Q: The target is a restriction endonuclease type IV Mrr domain-containing protein, with this sequence: MSKEMRKGTDFEQDTADFFAAVLGDDRIERRVKHGHNDRGDIAGLYVRGKRTVVECKNCNEMRLSDWVNQAEEERLNDDAEFGVVVHKRRGCGQKKFGQNYCTMTLETFAAIIAGAHELLEECNAD

The starting nanobody, numbered sequentially like the target, is: QVQLAETGGGLVQPGGARTLSCAASESVRNMATLGWYRQAPGKPRELVAEISTRRKTYYGDSLKGRFTISRDNAANTVNLQMNNLAPEDTALYYCNAERYEGGYLYDYWGQGTQVTVSS

Structure prediction before any mutation:
Amino acid sequence: MSKEMRKGTDFEQDTADFFAAVLGDDRIERRVKHGHNDRGDIAGLYVRGKRTVVECKNCNEMRLSDWVNQAEEERLNDDAEFGVVVHKRRGCGQKKFGQNYCTMTLETFAAIIAGAHELLEECNAD
Amino acid sequence: QVQLAETGGGLVQPGGARTLSCAASESVRNMATLGWYRQAPGKPRELVAEISTRRKTYYGDSLKGRFTISRDNAANTVNLQMNNLAPEDTALYYCNAERYEGGYLYDYWGQGTQVTVSS
Repeated sequence: MSKEMRKGTDFEQDTADFFAAVLGDDRIERRVKHGHNDRGDIAGLYVRGKRTVVECKNCNEMRLSDWVNQAEEERLNDDAEFGVVVHKRRGCGQKKFGQNYCTMTLETFAAIIAGAHELLEECNAD
Repeated sequence: QVQLAETGGGLVQPGGARTLSCAASESVRNMATLGWYRQAPGKPRELVAEISTRRKTYYGDSLKGRFTISRDNAANTVNLQMNNLAPEDTALYYCNAERYEGGYLYDYWGQGTQVTVSS
């Protein structure tokens, strides 16, 4: 019996399935690309009520700068508030999927903590 | 600790139908997969059906398309509709759930419900 055939999917689908399960939201799905502006690999993901773009990478080499820049471009294309890269960690298949990496700029992480980019000064205003 | 409770087993005539139901002690909405397995005497446990959070289904090869799995997040159950039952379907049927906890996937199992197909 092969659970790999049951889940015979790519990294983007596994990422969507992971988020749908842990967040209990079956509207989160793999985005089907259709030929023009790239808006990330996952649809229906919200962080603190804000649309969030996810770029998925399953590559041997880590090109973090390129990937983060791509996620930022996709964020702007989707008019989303946050953009992050979910990427493969060696040895973390479907049974350890939550142990894969999520990479973002420090400013994006601060914005997530605050609730939006525009709130960063309000968060610091005391 | 997730607890799973199967119902709907019993004696059924060949060609008959039966619905098994599994109730979970915690929300099934967060279960990555829900499924049914079965074990006949002297045989290894085998997959009957699985359904993902996104409602993708997988069935064991030996079932010939006679069974249908569904999940009902509102009722907090997973169900198995079995049609055209035959003596080879006689087995103890187990409910299974998989859930991510701290990024790792864990399995939970019910105690099983017996389905016996005889004339």

A: All structures and binding outcomes here are computed predictions, not measurements.

Q: How would you characterise the impact of E98Y/Y104S on the bound state?

A: It is predicted to be greatly destabilised, with no reliable binding position. In the starting design, our baseline, CDR3 residue E98 forms salt bridges with target K3 and R6, and binder Y104 rests against target K96 and Q99. The mutant removes both a complementary charge and a broad ring, so either replacement could be responsible.

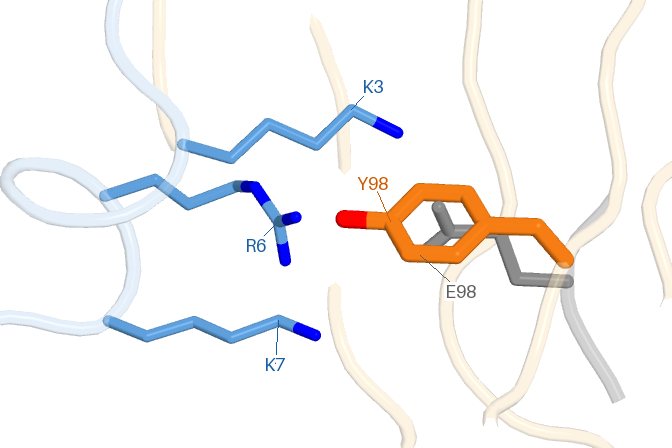
E98Y laid onto the baseline pose near target K3, R6 and K7, with the old side chain gray, the new one orange and target residues blue. Here and below, any dashes link polar atoms that lie close in one sampled model; a bond that most other predictions lack is treated as absent in the text.

Q: I only have budget for mutants that improve binding. Does T53N/L105P qualify?

A: It doesn't; predicted binding drops sharply, and no convincing complex emerges. T53 in CDR2 sits against target A20 and A21, while L105 in CDR3 lies along target K95 and hydrogen-bonds to it backbone to backbone. Proline lacks a backbone NH and may upset that pairing, though the more polar asparagine could also contribute.

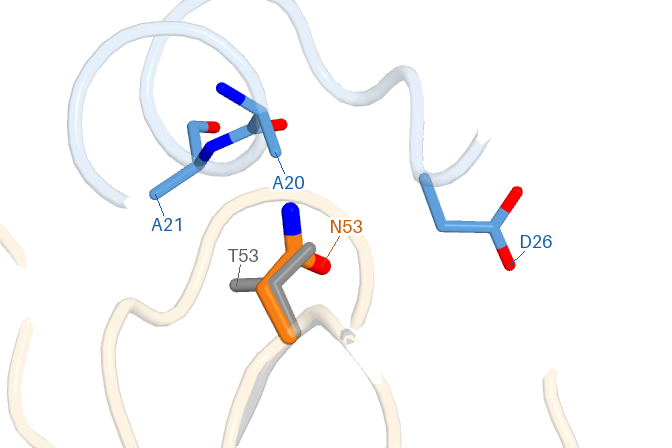
T53N laid onto the baseline pose beside target A20, A21 and D26.

Q: For my report, what is the expected effect of T53F/G102K?

A: It is expected to diminish binding, and the pose becomes uncertain. Phenylalanine may be too bulky where binder T53 meets target A20 and A21. Alternatively, lysine may distort CDR3 at G102, whose backbone hydrogen-bonds to target Q99.

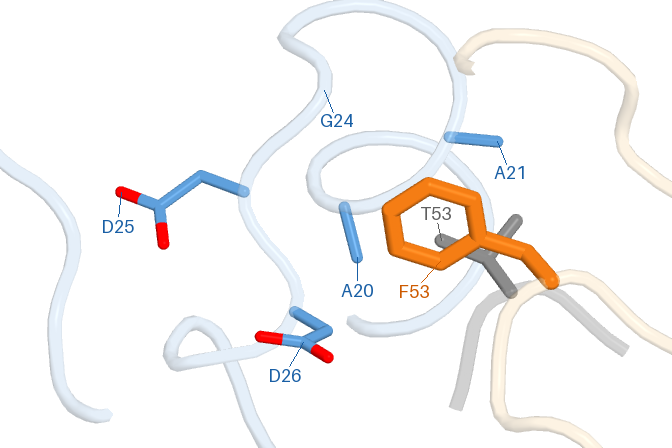
T53F near target A20, A21, G24 and D26.

Q: Would N30F/G103S disrupt binding?

A: No, it is predicted to enhance binding, and it becomes the baseline. In CDR1, N30 trades hydrogen bonds to the backbone of target A21 and V22 for phenylalanine packing against L23 and G24. In CDR3, S103 keeps the glycine's backbone bond to target G98, adds hydrogen bonds with F97, G98 and Q99, and nestles against the last two. Binder G102 loses its bond to Q99. The richer network plausibly helps, but neither replacement can claim the gain alone.

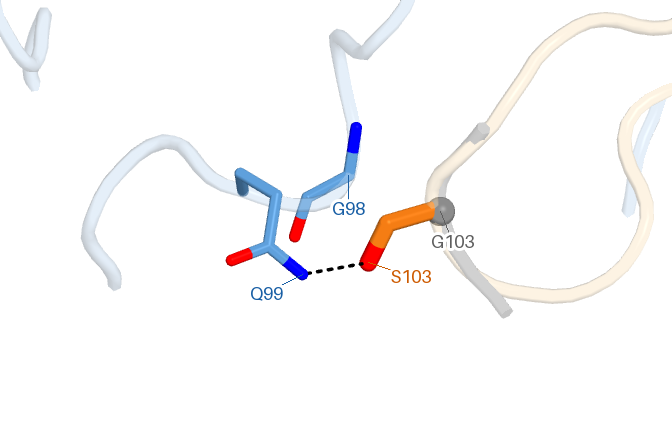
G103S beside target G98 and Q99.

Q: What does T33M/Y100S do to the bound state?

A: In the model it is severely destabilised, without a dependable pose. T33 in CDR1 hydrogen-bonds to target R6. Y100 in CDR3 lies against the hydrophobic target residues F18, V22 and F97 and bonds to the backbone of Q94. Serine would leave that patch largely uncovered, and methionine lacks threonine's hydroxyl, so both are suspect.

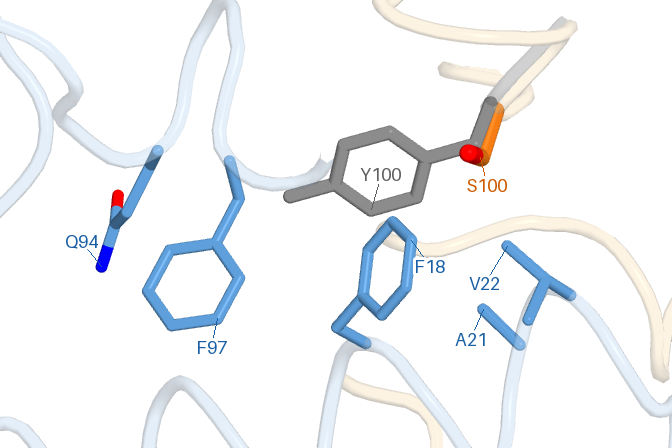
Y100S laid onto the baseline pose among target F18, V22, Q94 and F97.

Q: Does Y58F earn a place in my budget?

A: It doesn't; predicted binding is flat, so the baseline stays. Y58 in CDR2 only grazes target K7, and phenylalanine settles against it more fully. The hydroxyl seems dispensable here.

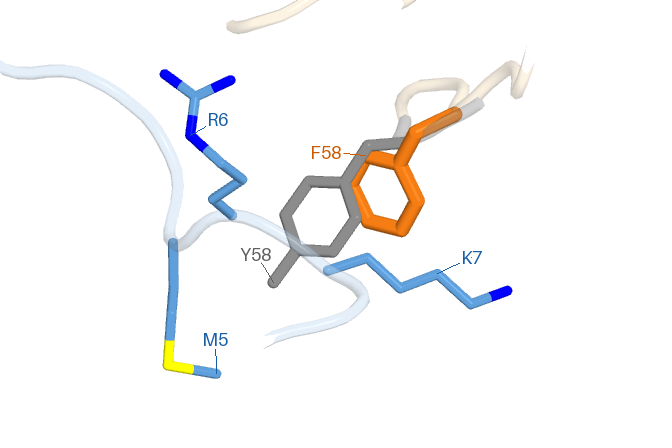
Y58F near target M5, R6 and K7.

Q: What effect should I report for Y58F/Y100I?

A: It is expected to diminish binding greatly, leaving no trustworthy pose. Since Y58F alone is neutral, Y100I is the likely cause. Isoleucine is hydrophobic but shorter and branched, so it probably cannot span target F18, V22 and F97, and it has no hydroxyl to offer the Q94 backbone.

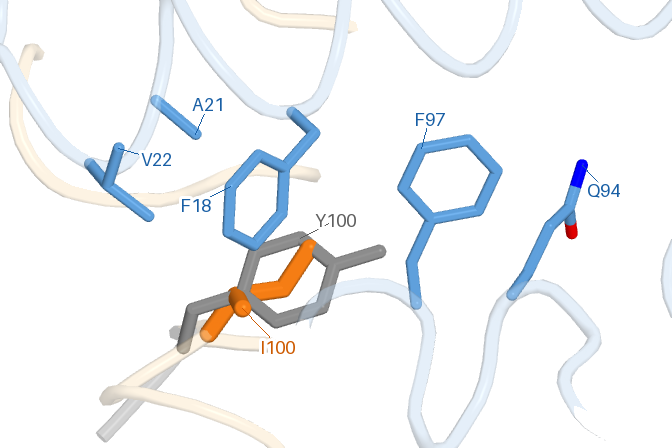
Y100I laid onto the baseline pose among target F18, V22, Q94 and F97.

Q: Would N96S/Y100A disrupt binding?

A: Yes, predicted binding is badly disrupted, and the nanobody finds no clear placement. N96 in CDR3 touches and hydrogen-bonds to target K3, which serine may be too short to reach. Alanine strips away the binder's Y100 ring. That fits the other losses at position 100, although N96S may add to the damage.

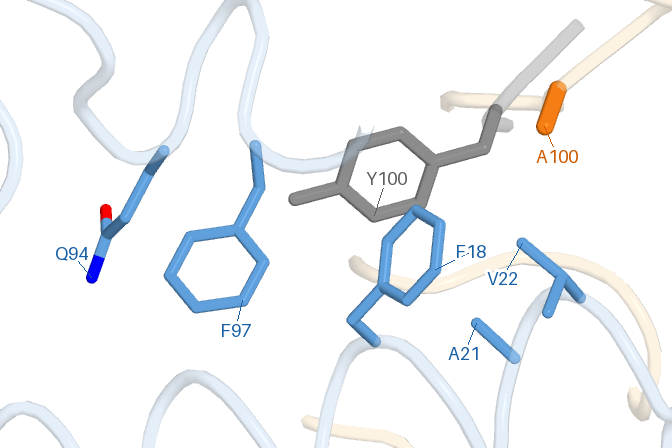
Y100A laid onto the baseline pose near target F18, V22, Q94 and F97.

Q: How would you describe the impact of T53I on the bound state?

A: It is predicted to be stabilised, and this mutant is the new baseline. The binder's threonine touches target A20 and D26, whereas isoleucine lies along the helix at D17, A20 and A21. Exposed alanines offer a shallow nonpolar surface that probably suits a branched hydrocarbon. Binder R54 also gains a hydrogen bond to the backbone of target D26, while binder N96 loses its packing against target K3.

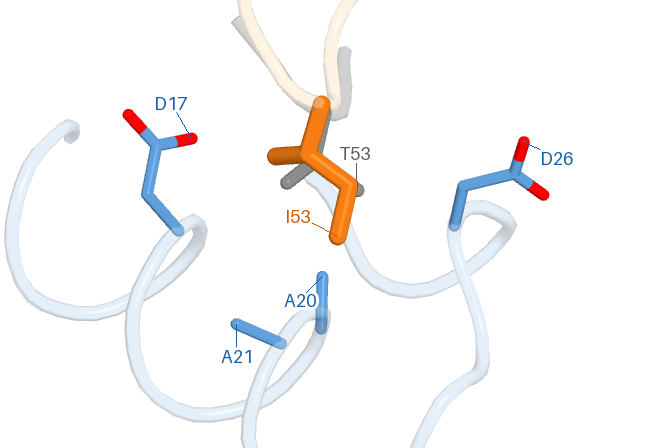
T53I beside target D17, A20, A21 and D26.

Q: Does I53V qualify as an improvement?

A: It doesn't; computed binding is about level, so I53 stays. Valine keeps contact with target D17 and A20 but loses A21, and binder R54 switches its salt bridge from target D17 to E29. A compact, branched, nonpolar side chain appears sufficient.

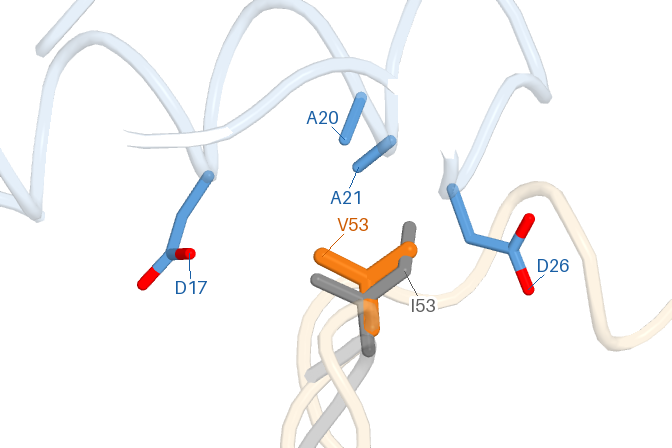
I53V beside target D17, A20, A21 and D26.

Q: In short, what is expected of A32D/D107S?

A: Much weaker binding is expected, with no credible pose. A32 in CDR1 just brushes target A21, and aspartate there would bring negative charge near target D17. In CDR3, D107S removes a salt bridge with target K3. Either could explain the loss.

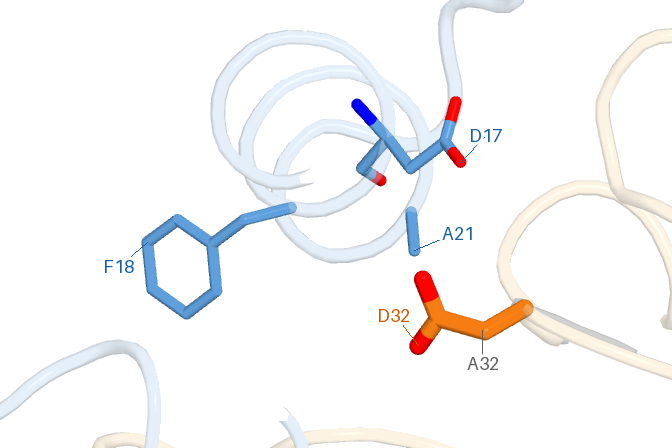
A32D laid onto the baseline pose near target D17, F18 and A21.

Q: Would R54I disrupt binding?

A: Yes, severely, according to the prediction, which yields no settled complex. R54 in CDR2 forms a salt bridge with target D17, hydrogen-bonds to the backbone of D26 and I28, and leans on E29. Isoleucine offers this acidic site neither positive charge nor side-chain hydrogen bonds.

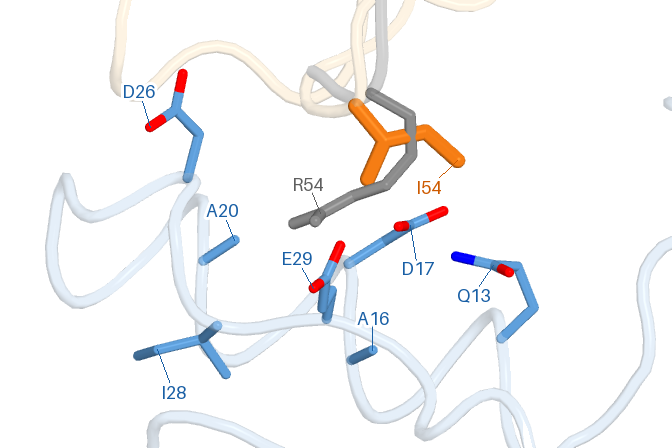
R54I laid onto the baseline pose among target D17, D26, I28 and E29.

Q: How does F30H/R54K affect the bound state?

A: It is essentially unaltered in the model, and the baseline stands. Binder H30 loses contact with target L23, keeps G24 and hydrogen-bonds to the A21 backbone. Binder K54 gives up target D17 and I28, but keeps the D26 backbone bond and forms a salt bridge with E29. This suggests that a long, positive side chain matters more than its exact partners.

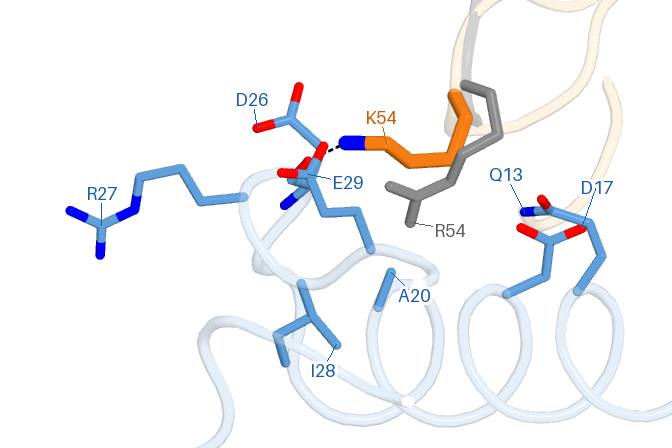
R54K among target D17, D26, I28 and E29.

Q: Is Y100R/Y104W worth my budget?

A: It isn't; predicted binding falls steeply. Binder R100 still meets target F18 and V22 and bonds to the Q94 backbone, but loses F97. Binder W104 retains target K96 and loses Q99. Placing a charge against a hydrophobic patch may be costly, though these modest contact changes don't fully explain the drop or show which replacement causes it.

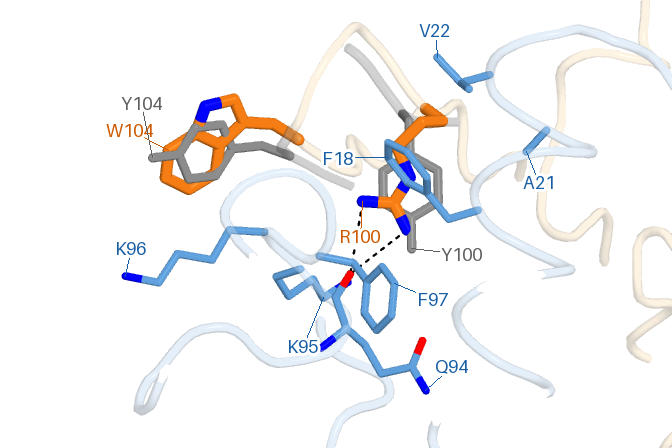
Y100R/Y104W near target F18, V22, Q94, K96 and F97.

Q: What should my report say about R54L?

A: It is expected to diminish binding drastically, with no reliable pose. Like isoleucine, leucine cannot replace the binder arginine's salt bridge to target D17 or its bonds to the D26 and I28 backbone. With lysine tolerated, the lost charge and hydrogen bonding are the likely reason.

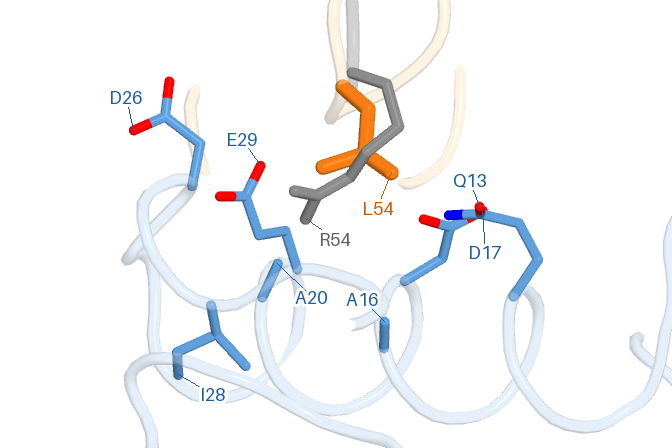
R54L laid onto the baseline pose among target D17, D26, I28 and E29.

Q: Would S103H disrupt binding?

A: Yes, predicted binding weakens. Histidine still touches and hydrogen-bonds to target Q99, but the binder serine's bonds to F97 and G98 disappear. The larger ring probably keeps CDR3 from lying close to the target's backbone, and a new salt bridge between binder D107 and target K95 does not make up the difference.

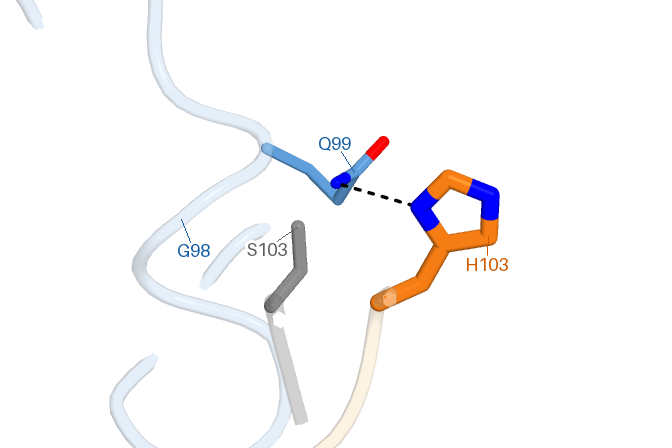
S103H beside target G98 and Q99.

Q: What is the impact of F30H alone on the bound state?

A: It is predicted to be about unchanged, so F30 stays. Binder H30 again exchanges packing against target L23 for a hydrogen bond to the A21 backbone, while keeping G24. The trade appears even, which also supports reading R54K as roughly neutral.

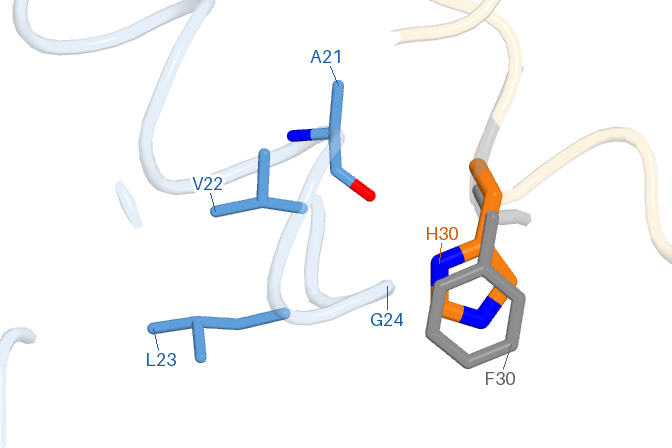
F30H near target A21, V22, L23 and G24.

Q: Does A32L/T33S qualify for my budget?

A: It qualifies; predicted binding goes up, and it becomes the baseline. Where binder A32 hardly reaches target A21, leucine fits against D17, A21 and Q94. Binder T33 has no consistent contact by this stage, and serine only skims target K3 and R6. Binder E98 loses its salt bridge to K3. Leucine filling spare space is a plausible explanation, but the replacements are not assessed separately.

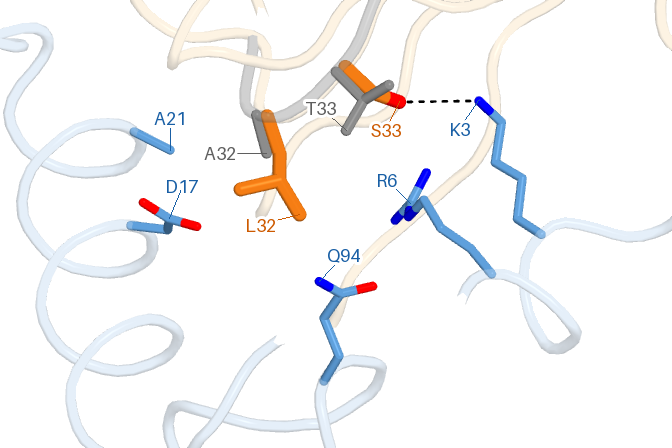
A32L/T33S near target K3, R6, D17, A21 and Q94.

Q: Which design is best overall?

A: The one carrying N30F/A32L/T33S/T53I/G103S, which has a confidently modelled interface and is predicted to bind far better than the start: QVQLAETGGGLVQPGGARTLSCAASESVRFMLSLGWYRQAPGKPRELVAEISIRRKTYYGDSLKGRFTISRDNAANTVNLQMNNLAPEDTALYYCNAERYEGSYLYDYWGQGTQVTVSS

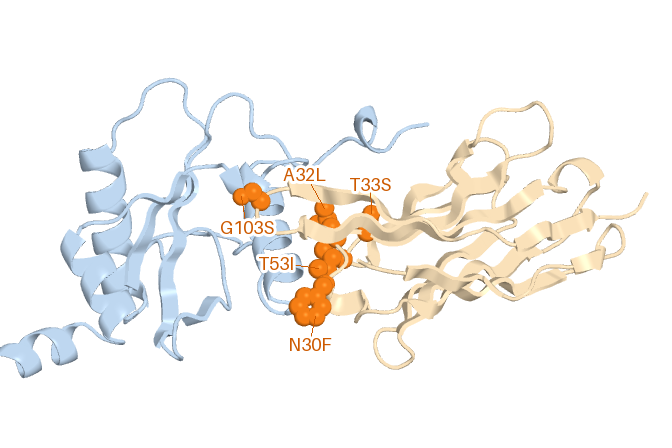
The final complex, with the target pale blue, the binder pale orange and side chains that differ from the start as orange spheres.

Q: What does this target want from a binder?

A: The predictions favor tyrosine at binder position 100, covering target F18, V22 and F97, and a long, positive side chain at 54, facing the acidic site around target D17 and E29. Along the target helix bearing A20 and A21, they favor isoleucine or valine at binder 53 and leucine at 32, the latter seen only alongside S33. A small serine at 103 suits the target backbone at F97 and G98. Position 30 accepts phenylalanine or histidine, and 58 either tyrosine or phenylalanine.

With less certainty, since the evidence comes from paired replacements, they favor keeping binder E98 and D107 acidic near target K3 and R6, and keeping Y104 and L105 against target K95 and K96. The clearest things to avoid are a nonpolar residue at 54, histidine at 103 and loss of the tyrosine at 100.